Designing a nanobody against a bacterial M23 peptidase

A single tryptophan sits at one end of the site considered here, a helical surface on a bacterial M23 peptidase. Acidic side chains line one helix, while its neighbour carries several arginines. All structures were models, and every effect on binding was calculated from them rather than measured.

Target: MLFAALTVATLSLAPAIHAQSGSDRVTAQDVKKETQALITTLKQYTADQRGEALKSAEQALKKLDGRIDELEERVDNNWDRMSAAARQKARANLRTLRQQRNDLAEVYGGFKNSSASAWEQMKKGFSDAYQAMSDAWEKAKGEYESDNK

Starting nanobody: QVQLQESGGGLEQAGDSLRLSCAASGLTFGIDALGWFRQAPGKEREFVAYIRLNTGRTYYTNSVKGRFTISRDNAKNTVYLQMNSLKPEDTAVYYCARVLQDYEYRRNPKADYWGQGTQVTVSS

The two are predicted to dock like this:
Amino acid sequence: MLFAALTVATLSLAPAIHAQSGSDRVTAQDVKKETQALITTLKQYTADQRGEALKSAEQALKKLDGRIDELEERVDNNWDRMSAAARQKARANLRTLRQQRNDLAEVYGGFKNSSASAWEQMKKGFSDAYQAMSDAWEKAKGEYESDNK
Amino acid sequence: QVQLQESGGGLEQAGDSLRLSCAASGLTFGIDALGWFRQAPGKEREFVAYIRLNTGRTYYTNSVKGRFTISRDNAKNTVYLQMNSLKPEDTAVYYCARVLQDYEYRRNPKADYWGQGTQVTVSS
């Protein structure tokens, strides 16, 4: 019985993702630094600066939503070329990422409606949830790139 | 406590246009996608379009691409479905819905809150 050798010759006529994209303009290290900067900035706001803090938090969440959308779109566009194992990992990581994003959105809602007496606790809760979401994004992006180079 | 109320359904001729509206209340920041599903007689409810409220990105089922446009007005908490070049196969009850944002469902969207539906009938 002969081998079913799957010879995948990746030849040069594939555009190979050259127009690709600068696909990773935002690196995991960039997001890590942005997350630390946000958390540091939020830590400095007092209750009198609640409006500024909520605006910063909302802008950061909107930016991270856009990054999630971009990663999902990239995975979708590559889906049919991915192995079954890579698909399963990407699905699991993106599911976790969306769960963390939804949890953060709930925490943001509580943060937005908090009293002055709850301000420090809610500020910390948002910062912790944002860190968790950022970590989930970094994991999802990094494992996708590792599996699909 | 999400509540969704559709309006704008009616009887149209093939080739005509119709705009559906969905007024939403009870939204929280955790809701980031609203959309439209439809159910023709004797068929299962199927996805039509959704929009992510926070980013504005849109998604459509293939049979409506180029003919339908989903849009949002966040100041009014309203989502619209502009339906152009209507065909008899577009006849259905159209439901506004909150669309689950889990990646598992991106290609086969699911929803967890529904409006009451509005009838759209397209005659040939």

Residues are numbered sequentially along each chain, without an antibody numbering scheme. Replacements always refer to the binder, and each step was compared with the current lead, initially the starting nanobody.

Step 1. Asn54→Gly + Glu104→Asp was predicted to be severely damaging. In CDR2, Asn54 had hydrogen-bonded to target Asp65, while Glu104 in CDR3 had formed a salt bridge with target Arg95. Glycine has no side chain and aspartate has less reach than glutamate, but the variant could not be placed reliably, so neither explanation could be checked.

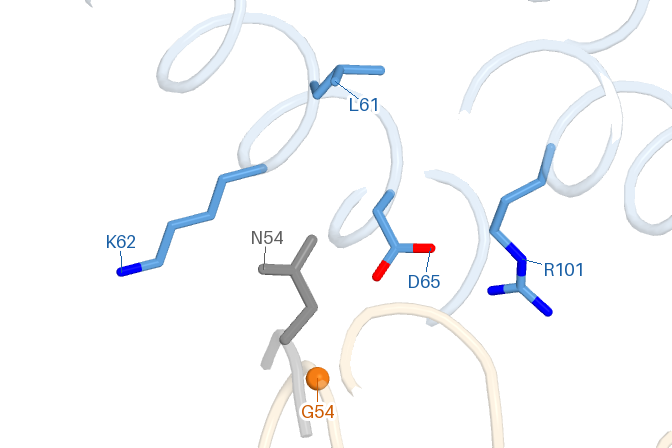
Asn54→Gly near target Lys62 and Asp65, with the old side chain gray, the new residue orange and target residues blue. In every panel, a dashed line is a polar contact in that particular model; the description keeps to bonds found in a majority of the models.

Step 2. With Phe29→Met + Gln101→Tyr + Tyr103→Phe, computed binding went down. Met29 preserved CDR1's packing against target Leu61 and Tyr108, and Tyr101 lay against target Arg95 instead of Arg98. Tyr103 had nestled between the helices and hydrogen-bonded to target Asp76. Phenylalanine, lacking the hydroxyl, only grazed target Arg91 as the binder shifted.

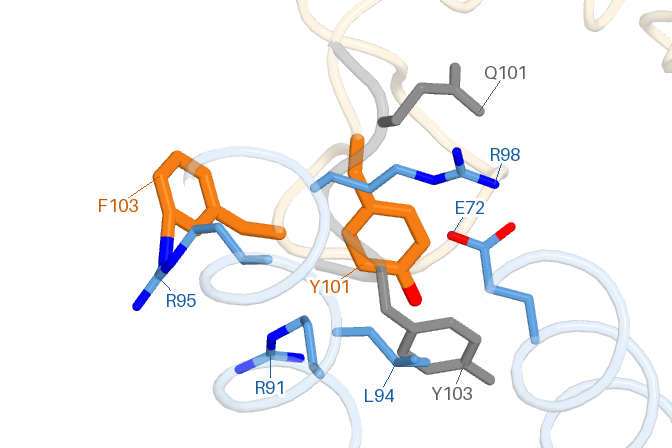
Tyr103→Phe and Gln101→Tyr near target Arg91, Arg95 and Arg98, with the old binder superimposed on the new pose.

Step 3. Gly30→Ile + Ile31→Leu gave higher predicted affinity. Both CDR1 positions had contributed little contact. Now Ile30 rested against target Glu58, while Leu31 packed against target Leu61, Arg101, Ala105 and Tyr108 and hydrogen-bonded to Arg101 through its backbone. Covering this largely nonpolar patch probably helped. The variant became the current lead.

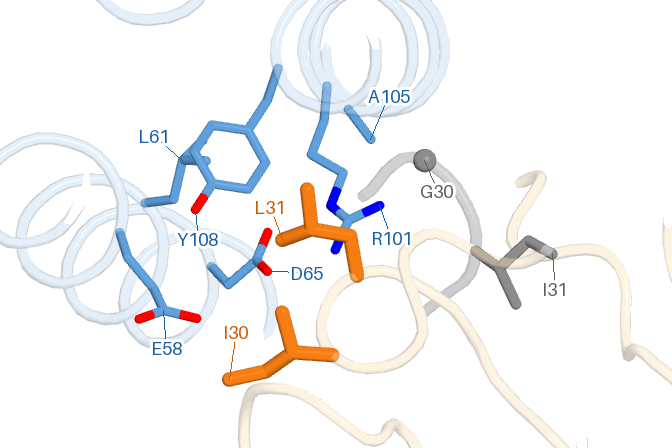
Gly30→Ile and Ile31→Leu near target Glu58, Leu61, Ala105 and Tyr108, with the old binder overlaid on the new pose.

Step 4. Asp102→Tyr + Tyr103→Ser lowered predicted affinity. Position 102 skimmed the target both before and after. Serine retained a hydroxyl at 103 but presumably lacked the reach, losing contact with target Glu72, Asp76 and Leu94. The binder shifted, and Leu31 left target Tyr108.

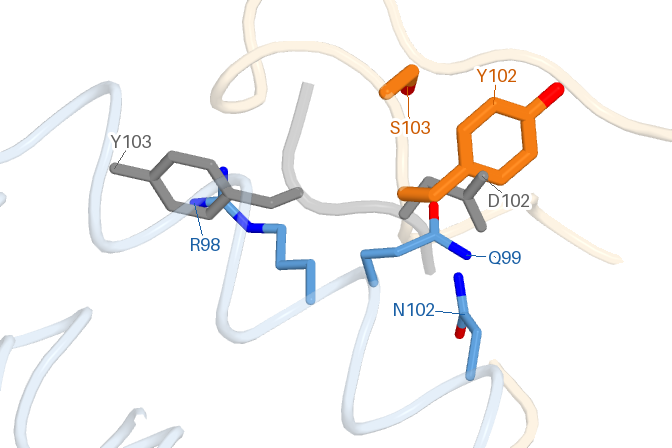
Asp102→Tyr and Tyr103→Ser near target Arg98 and Asn102, with the old binder aligned to the new pose.

Step 5. After Ile30→Lys + Arg52→His + Thr55→His, computed binding went down sharply. Lys30 found no lasting partner. Arg52 had formed salt bridges with target Asp69 and Glu72, which the shorter, mostly neutral histidine did not reproduce. His55 still touched Asp69 but lacked threonine's hydrogen bond to it.

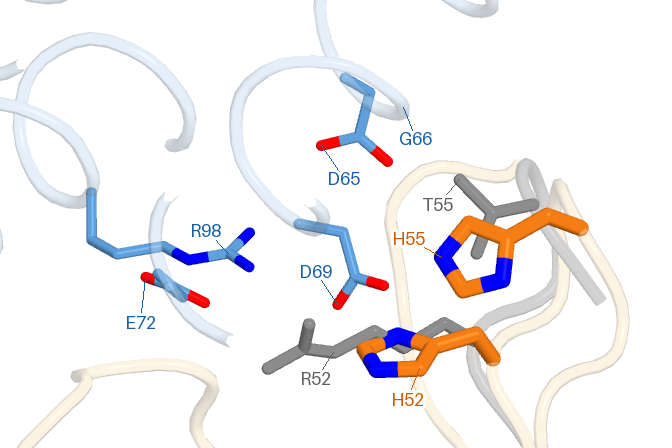
Arg52→His and Thr55→His beside target Asp65, Asp69 and Glu72.

Step 6. For Asn54→Thr + Thr55→Ile + Arg106→Ser, predicted affinity was far lower. The original residues had made polar contacts with target Asp65, Asp69 and Asp76, respectively. Isoleucine cannot donate a side-chain hydrogen bond, nor can serine form a salt bridge, but no dependable pose emerged to show what mattered.

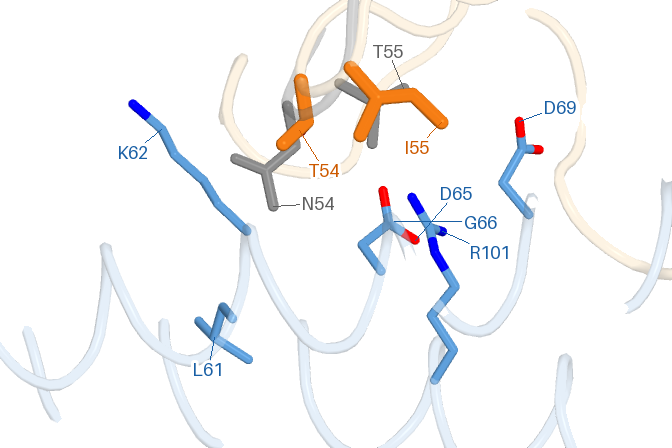
Asn54→Thr and Thr55→Ile beside target Lys62, Asp65 and Asp69.

Step 7. Asn54→Val + Arg106→Pro was predicted to be very damaging. Val54 still leaned on target Lys62 but lost the hydrogen bond to Asp65, and Pro106 gave up the salt bridge with target Asp76. The binder moved, perhaps because it had lost two holds on the acidic helix.

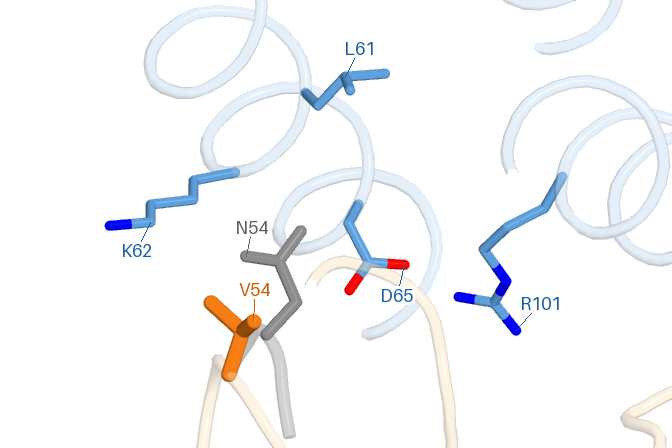
Asn54→Val near target Leu61, Lys62 and Asp65.

Step 8. With Asn54→Phe + Tyr103→Val, predicted affinity ended much lower. Phe54 spread over target Glu58, Leu61 and Lys62, while Val103 retained only target Leu94. The added packing apparently did not compensate for the lost hydrogen bonds to target Asp65 and Asp76.

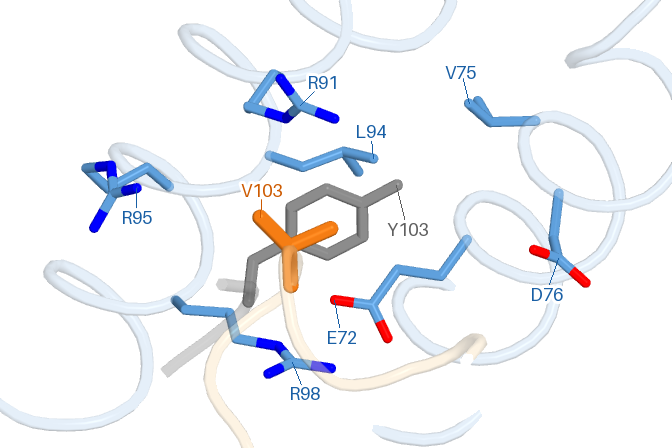
Tyr103→Val among target Glu72, Asp76 and Leu94.

Step 9. Leu31→Lys + Arg52→Tyr sent computed binding steeply down. Leu31 had covered the nonpolar patch beside target Arg101, an unpromising place for a positive charge, and tyrosine could not supply Arg52's salt bridges. Both explanations are tentative because the model found no convincing placement.

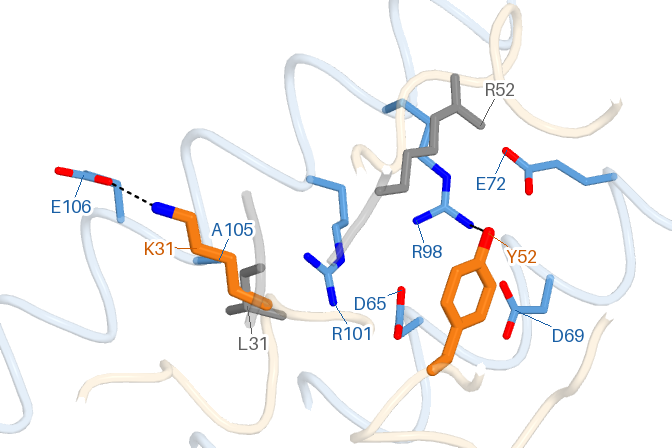
Leu31→Lys and Arg52→Tyr near target Asp69, Glu72, Arg101 and Ala105.

Step 10. Under Arg52→Ala + Arg106→His, computed binding went down. Ala52 had no stable contact with the target. His106 lay against target Asp76 and Trp79 but formed no salt bridge. Removing two positive charges facing the acidic helix probably cost more than touching the tryptophan returned.

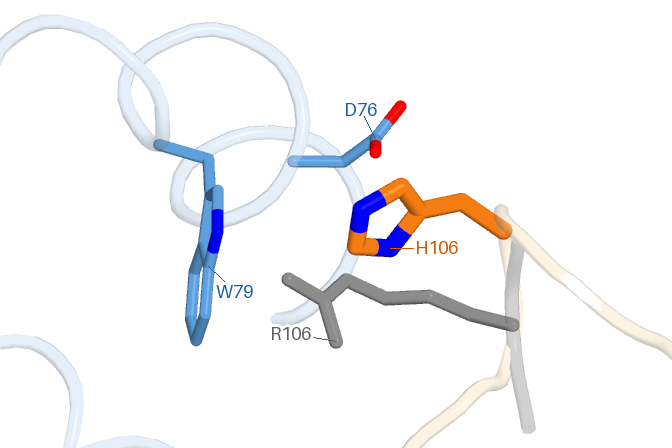
Arg106→His beside target Asp76 and Trp79, with the old binder superimposed on the new pose.

Step 11. Ile30→Gly + Asn54→Arg was predicted to be highly damaging. Glycine surrendered the packing on target Glu58. Arg54 formed a salt bridge with target Asp65 but also approached target Arg101, where repulsion may have offset the attraction. Binder Leu31 also lost its contact with target Tyr108.

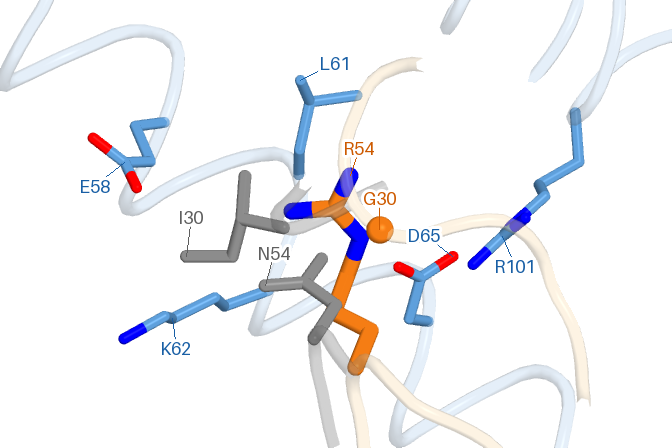
Ile30→Gly and Asn54→Arg near target Glu58, Asp65 and Arg101.

Step 12. With Arg57→Asn + Arg106→Lys, computed binding went up. Asn57 traded arginine's salt bridges with target Asp69 and Glu73 for a hydrogen bond to Asp69. Lys106 paired with target Glu72, Glu73 and Asp76, where arginine had paired only with Asp76, and binder Asp102 gained a salt bridge with target Arg95. The lysine's placement within the acidic cluster may have helped, and both replacements entered the current lead.

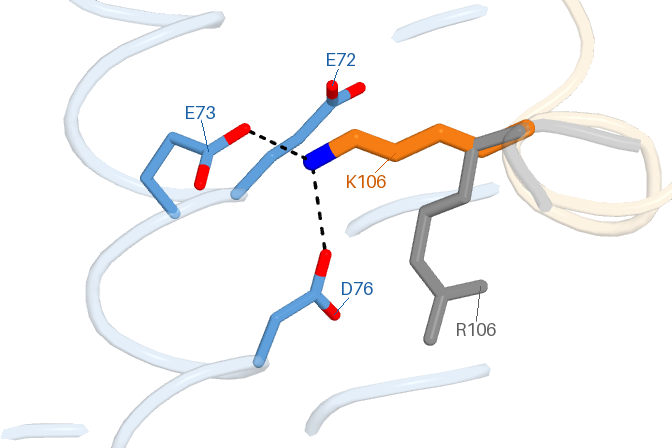
Arg106→Lys facing target Glu72, Glu73 and Asp76.

Step 13. Thr55→Lys + Tyr103→His left predicted affinity far lower. Despite its complementary charge, Lys55 rested on target Gly66 instead of Asp65 and Asp69, suggesting that it was too long. His103 merely brushed target Arg98, losing tyrosine's broad packing and its hydrogen bond to Asp76.

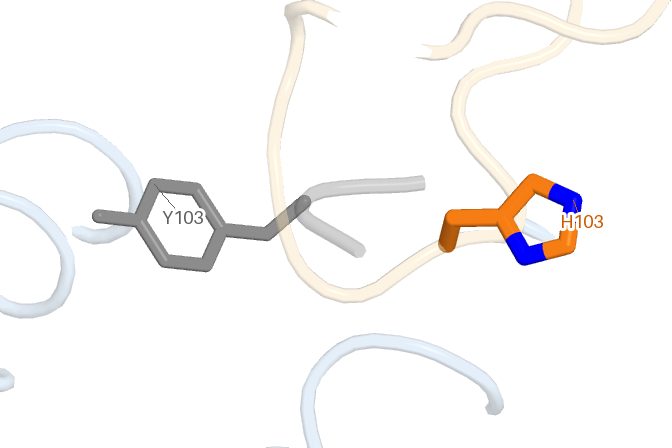
Tyr103→His, with the old binder overlaid on the new pose and no target residue near enough to draw.

Step 14. Asn54→Ser + Asn57→Phe + Asp102→Gly was predicted to be advantageous. Ser54 preserved the packing on target Lys62 and Asp65 and the hydrogen bond to Asp65. Phe57 and Gly102 hardly met the target, giving up a hydrogen bond to its Asp69 and a salt bridge with its Arg95, respectively. The contacts did not explain the gain. All three replacements were carried forward.

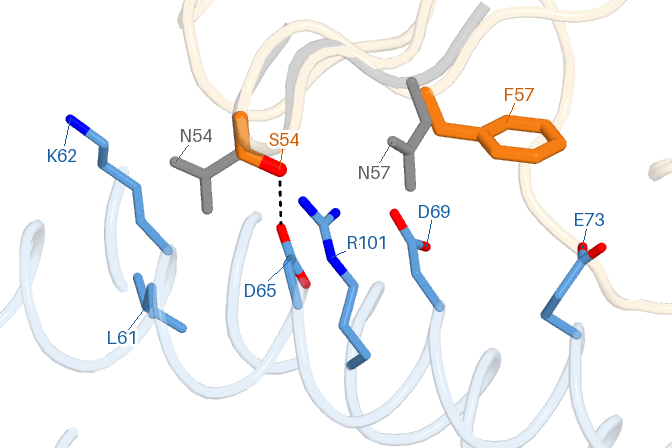
Asn54→Ser and Asn57→Phe near target Lys62, Asp65, Asp69 and Glu73.

Step 15. Following Gln101→Asn + Glu104→Ile, computed binding went down dramatically. Gln101 had hydrogen-bonded through its backbone to target Asn102, and Glu104 had paired with target Arg95. Isoleucine removed that charge, a plausible cost, although no trustworthy pose was available to confirm it.

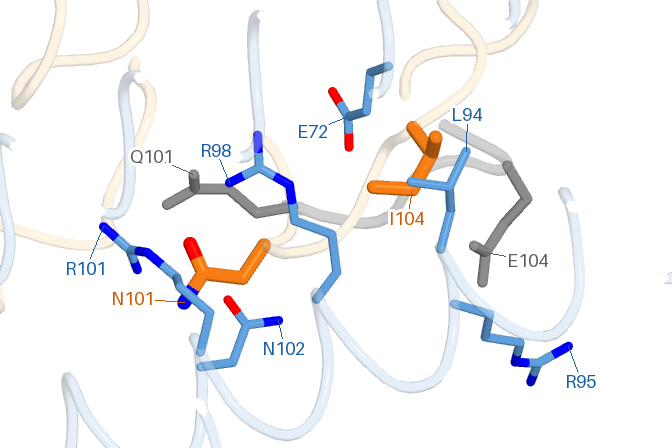
Gln101→Asn and Glu104→Ile near target Arg95 and Asn102, with the variant superimposed on the earlier pose.

The best design overall came from step 14 and combined the replacements of steps 3, 12 and 14. Its interface was modelled with confidence, and its predicted affinity was far higher than that of the starting nanobody.

Final nanobody: QVQLQESGGGLEQAGDSLRLSCAASGLTFILDALGWFRQAPGKEREFVAYIRLSTGFTYYTNSVKGRFTISRDNAKNTVYLQMNSLKPEDTAVYYCARVLQGYEYKRNPKADYWGQGTQVTVSS

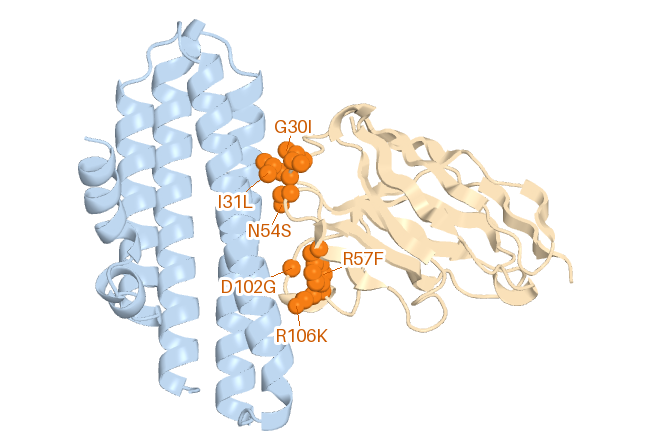
The final complex, with the target pale blue, the binder pale orange and side chains differing from the start shown as orange spheres.

No replacement was tested alone, so what this target wants must be inferred from combinations. The predictions favor aliphatic residues at binder positions 30 and 31, with leucine covering target Leu61, Ala105 and Tyr108. Along the acidic helix, they favor Arg52 against target Asp69 and Glu72, small hydrogen-bonding Ser54 and Thr55 against Asp65 and Asp69, and Lys106 against Glu73 and Asp76. In CDR3, they also favor Tyr103 between the helices with its hydroxyl at target Asp76, and Glu104 paired with target Arg95. Positions 57 and 102 appear more permissive. The predictions argue against removing the charges at 52, 104 or 106, replacing Tyr103, putting bulky or nonpolar side chains at 54 or 55, or introducing lysine at 30 or 31.